# Shaping a minibinder against a lipocalin/fatty-acid binding domain

Our target was a lipocalin/cytosolic fatty-acid binding domain-containing protein from Autobranchia.

Target sequence: MGSALEEIKEKLVGKWKVDRGENVEDFFRELGLNFFTRKMAARGKPVSIISTEGDQITLAVQTPIWTMKDTFRLDEEFEKITEGIKLKAVATYKDGKLIIKQTPLEEGSSVKPQEVHRERVGDELLQTMYIGDVVCKRYCVRVQE

Starting minibinder: DERLKEAERKMDSLLDQADKAEELAEESKEDPELVAKYELEKYKLYIQVFDTLKDYIGEEEAKHQRFLVLKYL

In silico complex, binder last:
Amino acid sequence: MGSALEEIKEKLVGKWKVDRGENVEDFFRELGLNFFTRKMAARGKPVSIISTEGDQITLAVQTPIWTMKDTFRLDEEFEKITEGIKLKAVATYKDGKLIIKQTPLEEGSSVKPQEVHRERVGDELLQTMYIGDVVCKRYCVRVQE
Amino acid sequence: DERLKEAERKMDSLLDQADKAEELAEESKEDPELVAKYELEKYKLYIQVFDTLKDYIGEEEAKHQRFLVLKYL
């Protein structure tokens, strides 16, 4: 736990902007987005801000028109509500990767489970995104706070 | 179905305009104020796509599409 938080602080903390991606169209198709929504999502370049305070990790996703923010501890299930949809998630740290698994909380939801890995690769933050059998990557570059 | 075709044309046009805003942001990467201006323009166009999507797939499904995608935009 302590060494995991130190690695997160050393390697993952910062402000990161999506620069480019691989297989993003297939990920968004599996997510259930229609053509026009997929086209927007594939061109999206959100900013992620990762920070720590004690044993808490905060992940914020920021665009010019909205911000989404989660604060959590490793290995503890947490709940979140996004636009009226209830979700549960757990974050773990393994092999240099911050792994967040997210599933719908409500029974019968059409929202599929999603898993995102975040890891440092050189000067970039690599997001590997999983849904169903689809794997997609977004490469993020550090930006000034 | 004329309504659906009009919605498709409008969304295509909005997405083309958003692509242009993205291109301008990339061309202006040395000027943070211009980048912020074009990024805001791009996302305002995305809002218009969501508004038009209601006419294309219905209000309930358009709202669901919006919620699915917000954290990835």

Every structure here was computed, and each mutation's effect was inferred from the predicted interface, with nothing measured.

## Around the target's Thr37 and Trp66

We began with Leu53Asn, in the binder's second helix, and computed binding stayed about level. Leucine had only grazed the target's Asn34 and Thr37, while asparagine hydrogen-bonded to both. Polar groups give up water to make such bonds, so perhaps the exchange broke even. The starting design remained the current lead.

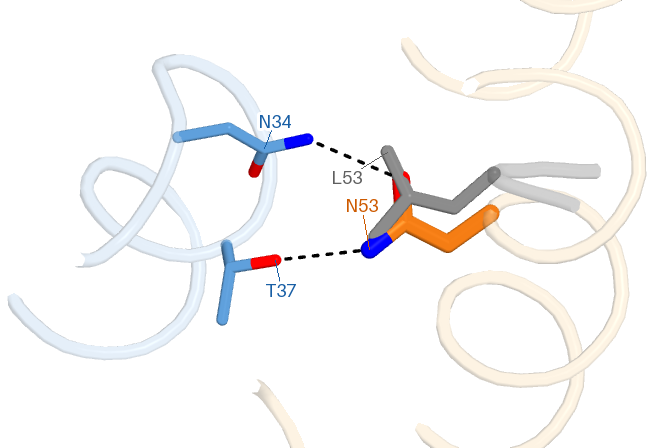
Leu53Asn beside target Asn34 and Thr37, with the old side chain gray, the new one orange and target residues blue. Dashes in these pictures mark polar contacts in a single prediction; the text counts only contacts that most of the models share.

Leu70Lys, in the third helix, was predicted to stabilize the complex. Like leucine, lysine lay against the target's Trp66 and Met68, but it added a salt bridge to target Glu83 and a backbone hydrogen bond to Trp66. Its long carbon chain probably preserved the packing while delivering a useful charge. Although binder Tyr43 let go of Trp66, this mutant became the current lead.

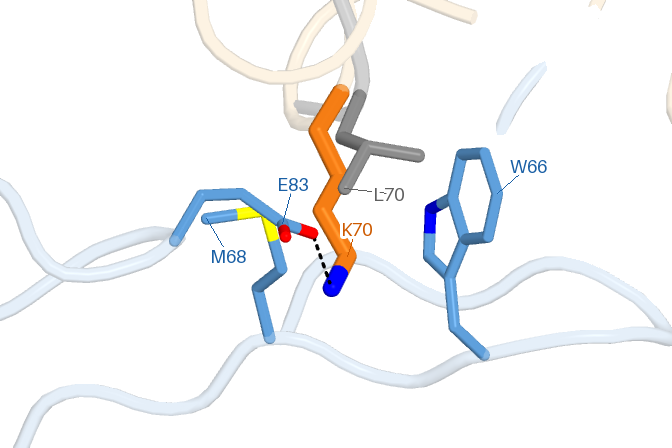
Leu70Lys with target Trp66, Met68 and Glu83.

On that background, Leu53Gln/Lys71Arg/Leu73Phe underperformed in silico. The glutamine hydrogen-bonded to target Asn34 and Thr37, the arginine traded target Met68 and Gln102 for Leu31, Lys112 and Gln114, and the terminal phenylalanine reached target Ala41, Pro46 and Thr63. Meanwhile, binder Lys70 and Tyr72 lost their respective hydrogen bonds to target Trp66 and Gln114. The new contacts may have come at the expense of better ones.

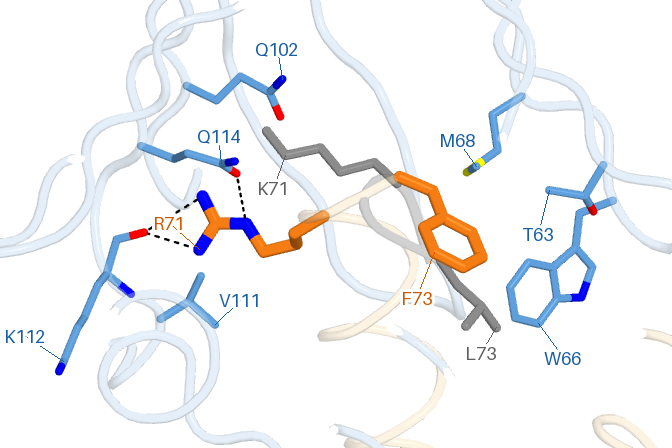
Leu73Phe and Lys71Arg near target Thr63, Trp66, Gln102 and Gln114, with the old binder laid onto the new pose.

With Leu53Lys, predicted binding was far weaker. Leucine had sat lightly beside target Asn34 and Thr37, but the mutant could not be placed reliably on the target, leaving us no new contacts to read. Since neutral asparagine had been tolerated, an unpartnered charge was one plausible cause.

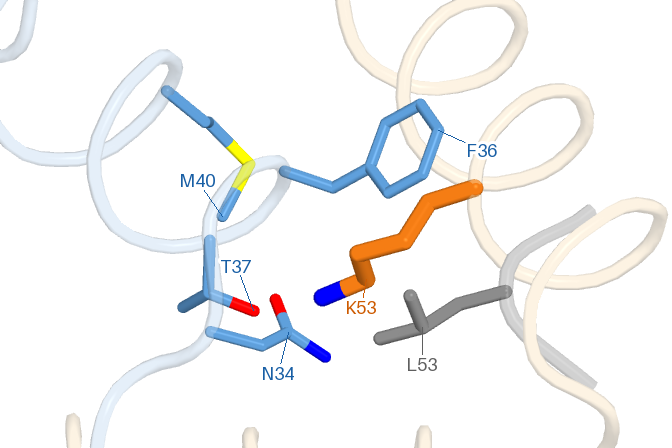
Leu53Lys with target Asn34, Phe36, Thr37 and Met40.

## The target's Arg43 and the surfaces around the third helix

Asp19Glu/Lys42Phe/Phe67Ala was a poorer predicted binder. In the first helix, position 19 lost its salt bridge to target Arg43, though binder Glu22 picked one up, and the second helix's new Phe42 met target Met40, Arg43 and Gly44. Binder Phe67 had covered target Thr82, Glu83, Ile85, Leu87 and Val111, whereas alanine reached only Ile85. Uncovering that largely hydrophobic patch was a likely cost, though it was not tested alone.

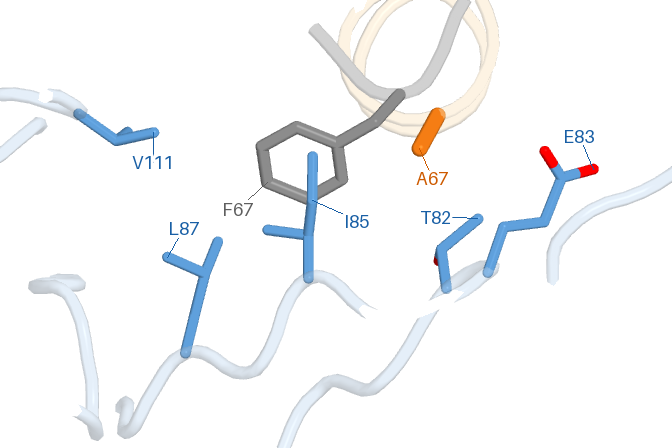
Phe67Ala with target Thr82, Glu83, Ile85, Leu87 and Val111.

For Glu22Phe/Leu53Tyr/Tyr72Phe, computed binding went down sharply. Binder position 22 exchanged a salt bridge with target Lys45 for packing, and Tyr53 hardly reached the target. Binder Tyr72 had nestled among target Phe27, Phe28, Leu31 and Met129, with hydrogen bonds to Gln114 and Arg138. Phenylalanine lost those bonds and lay against target Leu31, Val111 and Gln114. Binder Tyr56 also left target Phe36, so the damage seemed to extend across the interface.

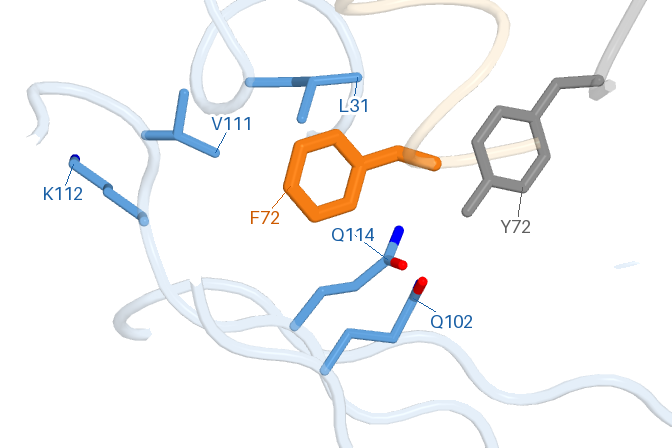
Tyr72Phe near target Leu31, Val111 and Gln114, with the old binder superimposed on the new pose.

What about Lys71Arg alone? It was predicted to destabilize the complex. Lysine had touched target Met68 and hydrogen-bonded to Gln102. Arginine turned instead to a salt bridge with target Asp70 and a hydrogen bond with Thr82, which brought it close to the target's positive Lys80. That repulsion, together with the abandoned contacts, may have outweighed the new bridge.

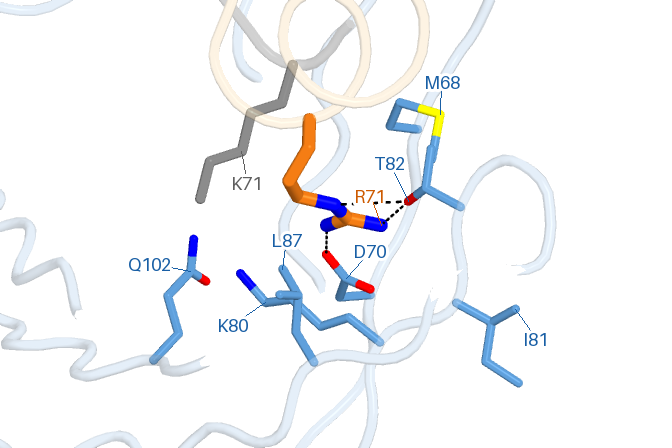
Lys71Arg with target Met68, Asp70, Lys80, Thr82 and Gln102.

Next came Asp12Glu/His64Phe/Arg66Lys, and predicted binding was weaker. The glutamate made firmer contact with target Phe36, as did the phenylalanine with target Ile85, Ser110 and Val111. But binder Arg66 had rested on target Trp66 and paired with Glu83, and lysine found no lasting partner. Arginine's reach and flat, charged tip may have suited that spot better.

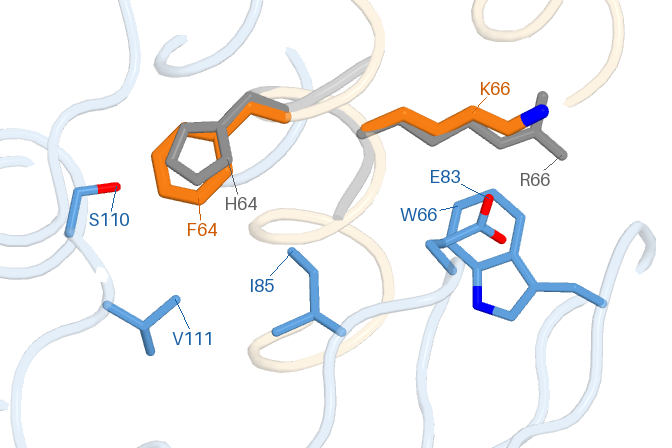
His64Phe and Arg66Lys with target Trp66, Glu83, Ile85, Ser110 and Val111.

## The target's Phe36 helix and Phe27 pocket

Tyr43Gln/Val49Trp/Tyr72Leu outperformed the current lead in silico. In the second helix, Gln43 gave up tyrosine's packing against target Thr63 and Ile65 but hydrogen-bonded to the backbone of Pro64. Where binder Val49 had reached only target Met40, tryptophan spanned Phe36, Thr37 and Met40. Binder Leu72 lost the hydrogen bond to target Gln114 yet still occupied the pocket formed by Phe27, Phe28, Leu31 and Met129.

The whole binder shifted, too, bringing its Leu4 onto target Phe36 and its Glu8 to target Phe35 and Lys39. Broader hydrophobic coverage plausibly helped, but we could not credit any single mutation. All three joined Lys70 in the current lead.

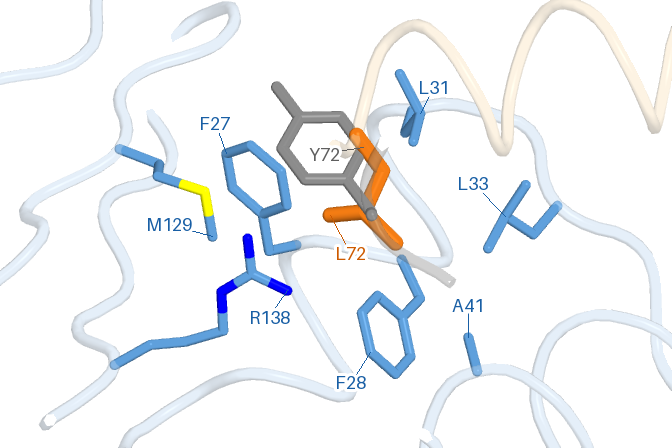
Tyr72Leu among target Phe27, Phe28, Leu31, Met129 and Arg138.

Leu53Thr then made a poorer predicted binder. In the shifted pose, leucine leaned on target Phe36. The shorter, more polar threonine made no consistent contact, and binder Tyr56 lost Phe36 as well. A position that once tolerated asparagine had apparently become part of a hydrophobic patch.

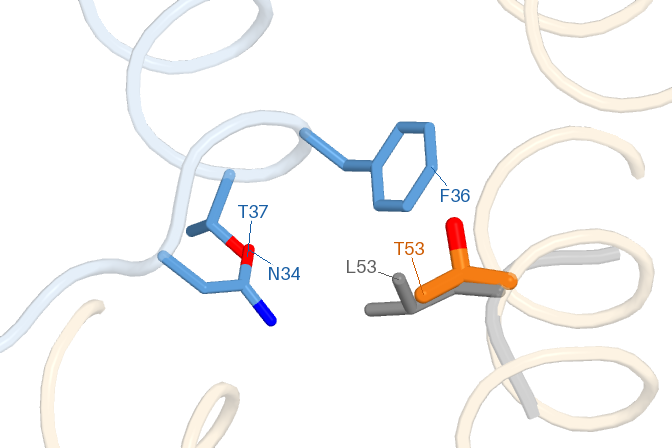
Leu53Thr with target Asn34, Phe36 and Thr37.

## The target's Pro64 loop and Gln114 strand

With Gln43His/Lys70Ser/Lys71Thr, predicted binding was essentially unchanged. Histidine kept the hydrogen bond to target Pro64, while serine lost the salt bridge to target Glu83 but bonded to Thr82. Binder Lys71, which since the shift had hydrogen-bonded to target Lys112 and Gln114, gave way to a threonine bonding to Gln102 and Gln114. The new polar contacts may have offset the losses, and the current lead stayed.

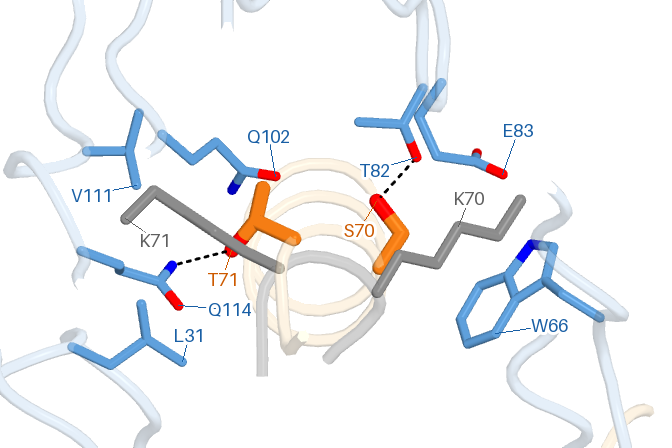
Lys71Thr and Lys70Ser with target Trp66, Thr82, Glu83, Gln102 and Gln114.

Lys71Arg came up again on this background, and computed binding hardly moved. Arginine followed lysine in touching target Val111 and hydrogen-bonding to Lys112, and it kept the backbone bond to Gln114, though it lost Leu31. This time it stayed clear of target Lys80, which might explain why the same mutation had been costly before. It was not carried forward.

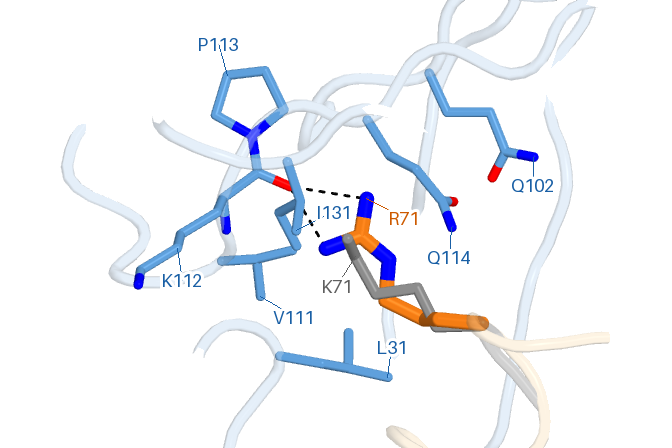
Lys71Arg with target Leu31, Val111, Lys112 and Gln114.

The combination Gln43Tyr/Phe67Ala/Lys71Arg was predicted to destabilize the complex. Tyrosine touched target Ile65 but gave up the bond to Pro64, and alanine lost target Thr82, Leu87 and Val111. Arginine swung back toward target Asp70 and Lys80. We had seen both the uncovered patch and the neighboring positive charges in weaker mutants, and either could have contributed.

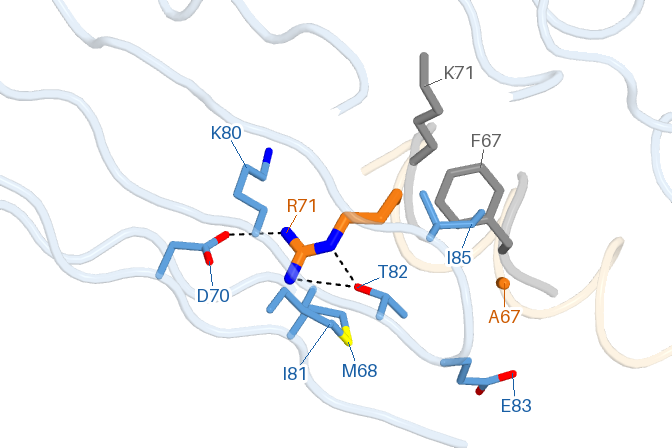
Lys71Arg and Phe67Ala with target Asp70, Lys80, Thr82, Glu83 and Ile85.

## The target's Leu33 loop and Met40

Trp49Val/Phe50Tyr/Gln65Met underperformed in silico by a wide margin. No trustworthy arrangement of the complex emerged, so we could only consider what had been replaced. Binder Trp49 had covered the target's Phe36 helix, and binder Phe50 had met target Met40, Ile65 and Trp66, a greasy setting for an added hydroxyl. Binder Gln65 had hydrogen-bonded to target Thr37 and the backbone of Gly32 and Asn34, a network that methionine was unlikely to reproduce.

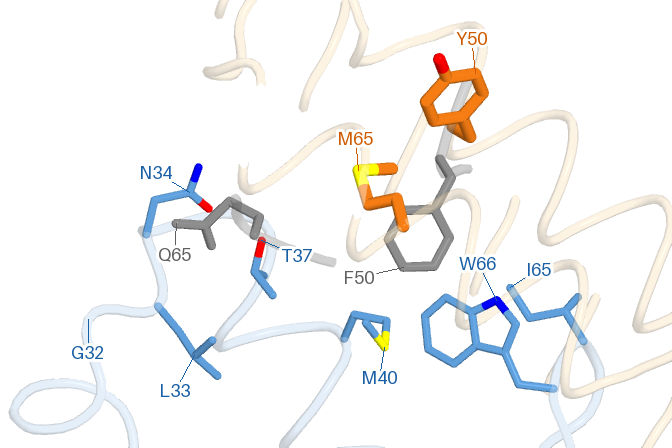
Gln65Met and Phe50Tyr near target Gly32, Asn34, Thr37, Met40 and Trp66, with the mutant laid onto the earlier design's pose.

For Asp19Glu/Lys63Tyr/Leu68Ile, computed binding went down. Glutamate kept the salt bridge to target Arg43, and isoleucine kept leucine's contacts with target Leu31, Gly32 and Leu33. Tyrosine only brushed target Glu83, where lysine had packed, and binder Phe50 slipped off target Met40 and Ile65. Those losses may have mattered, but the contacts did not reveal which mutation was responsible.

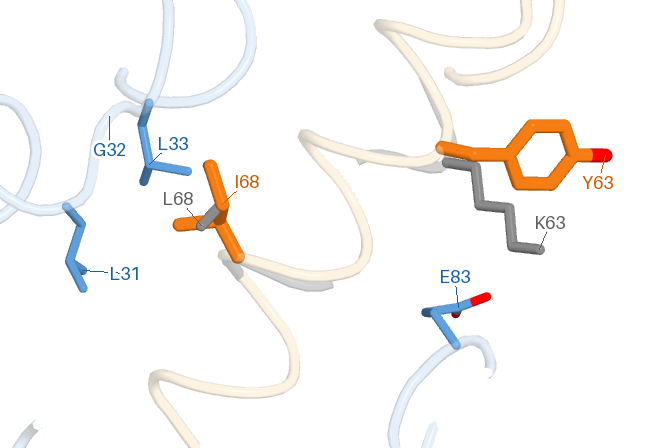
Leu68Ile and Lys63Tyr with target Leu31, Gly32, Leu33 and Glu83.

Tyr46Phe, in the second helix, was neither a better nor a poorer predicted binder. Both rings sat against target Met40, Pro64 and Ile65, suggesting that the ring did the work and the hydroxyl added little. The current lead kept its tyrosine.

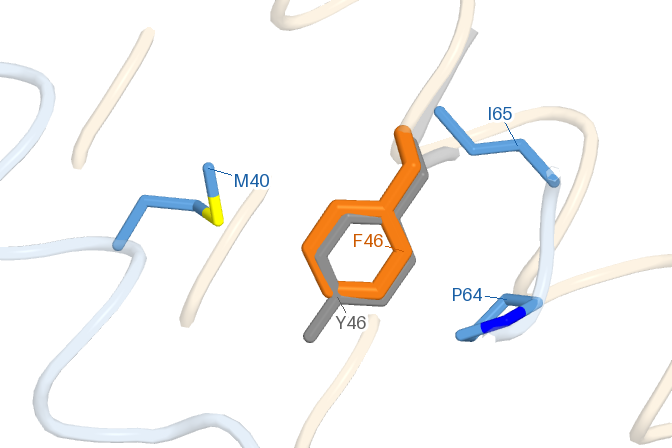
Tyr46Phe with target Met40, Pro64 and Ile65.

## The interface as a whole

The best design overall was Tyr43Gln/Val49Trp/Leu70Lys/Tyr72Leu, with a confidently modelled interface and stronger predicted binding than the start.

Final minibinder: DERLKEAERKMDSLLDQADKAEELAEESKEDPELVAKYELEKQKLYIQWFDTLKDYIGEEEAKHQRFLVKKLL

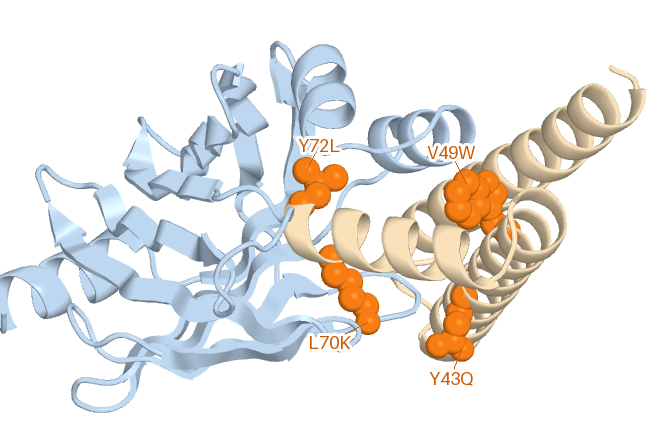
The final complex, with the target pale blue, the binder pale orange and the side chains that differ from the start as orange spheres.

So what did this target want? The predictions favored broad hydrophobic coverage of its Phe36, Met40, Ile65 and Trp66, supplied by aromatic rings at binder positions 46, 49, 50 and 56 and leucine at 53. On the third helix, they favored a large ring at 67 over target Ile85, Leu87 and Val111, and a nonpolar side chain such as leucine at 72, seated beside target Phe27 and Phe28.

Around that packing, the preferred design placed polar groups next to partners. Binder Gln65 bonded to the target's Leu33 loop, glutamine at 43 to the backbone of target Pro64, and first-helix acids paired with target Lys39 and Arg43. Binder Arg66 and Lys70 both faced target Glu83. Lys70 was the only gain isolated by a single mutation, although serine was tolerated there alongside other changes.

The predictions disfavored lysine or threonine at binder position 53, and arginine at 71 when it turned toward target Lys80. They also went against combinations that removed the binder's Phe67 ring, Arg66 or Gln65, though those mutations were never tested alone. Throughout, new contacts had to be weighed against the ones they displaced.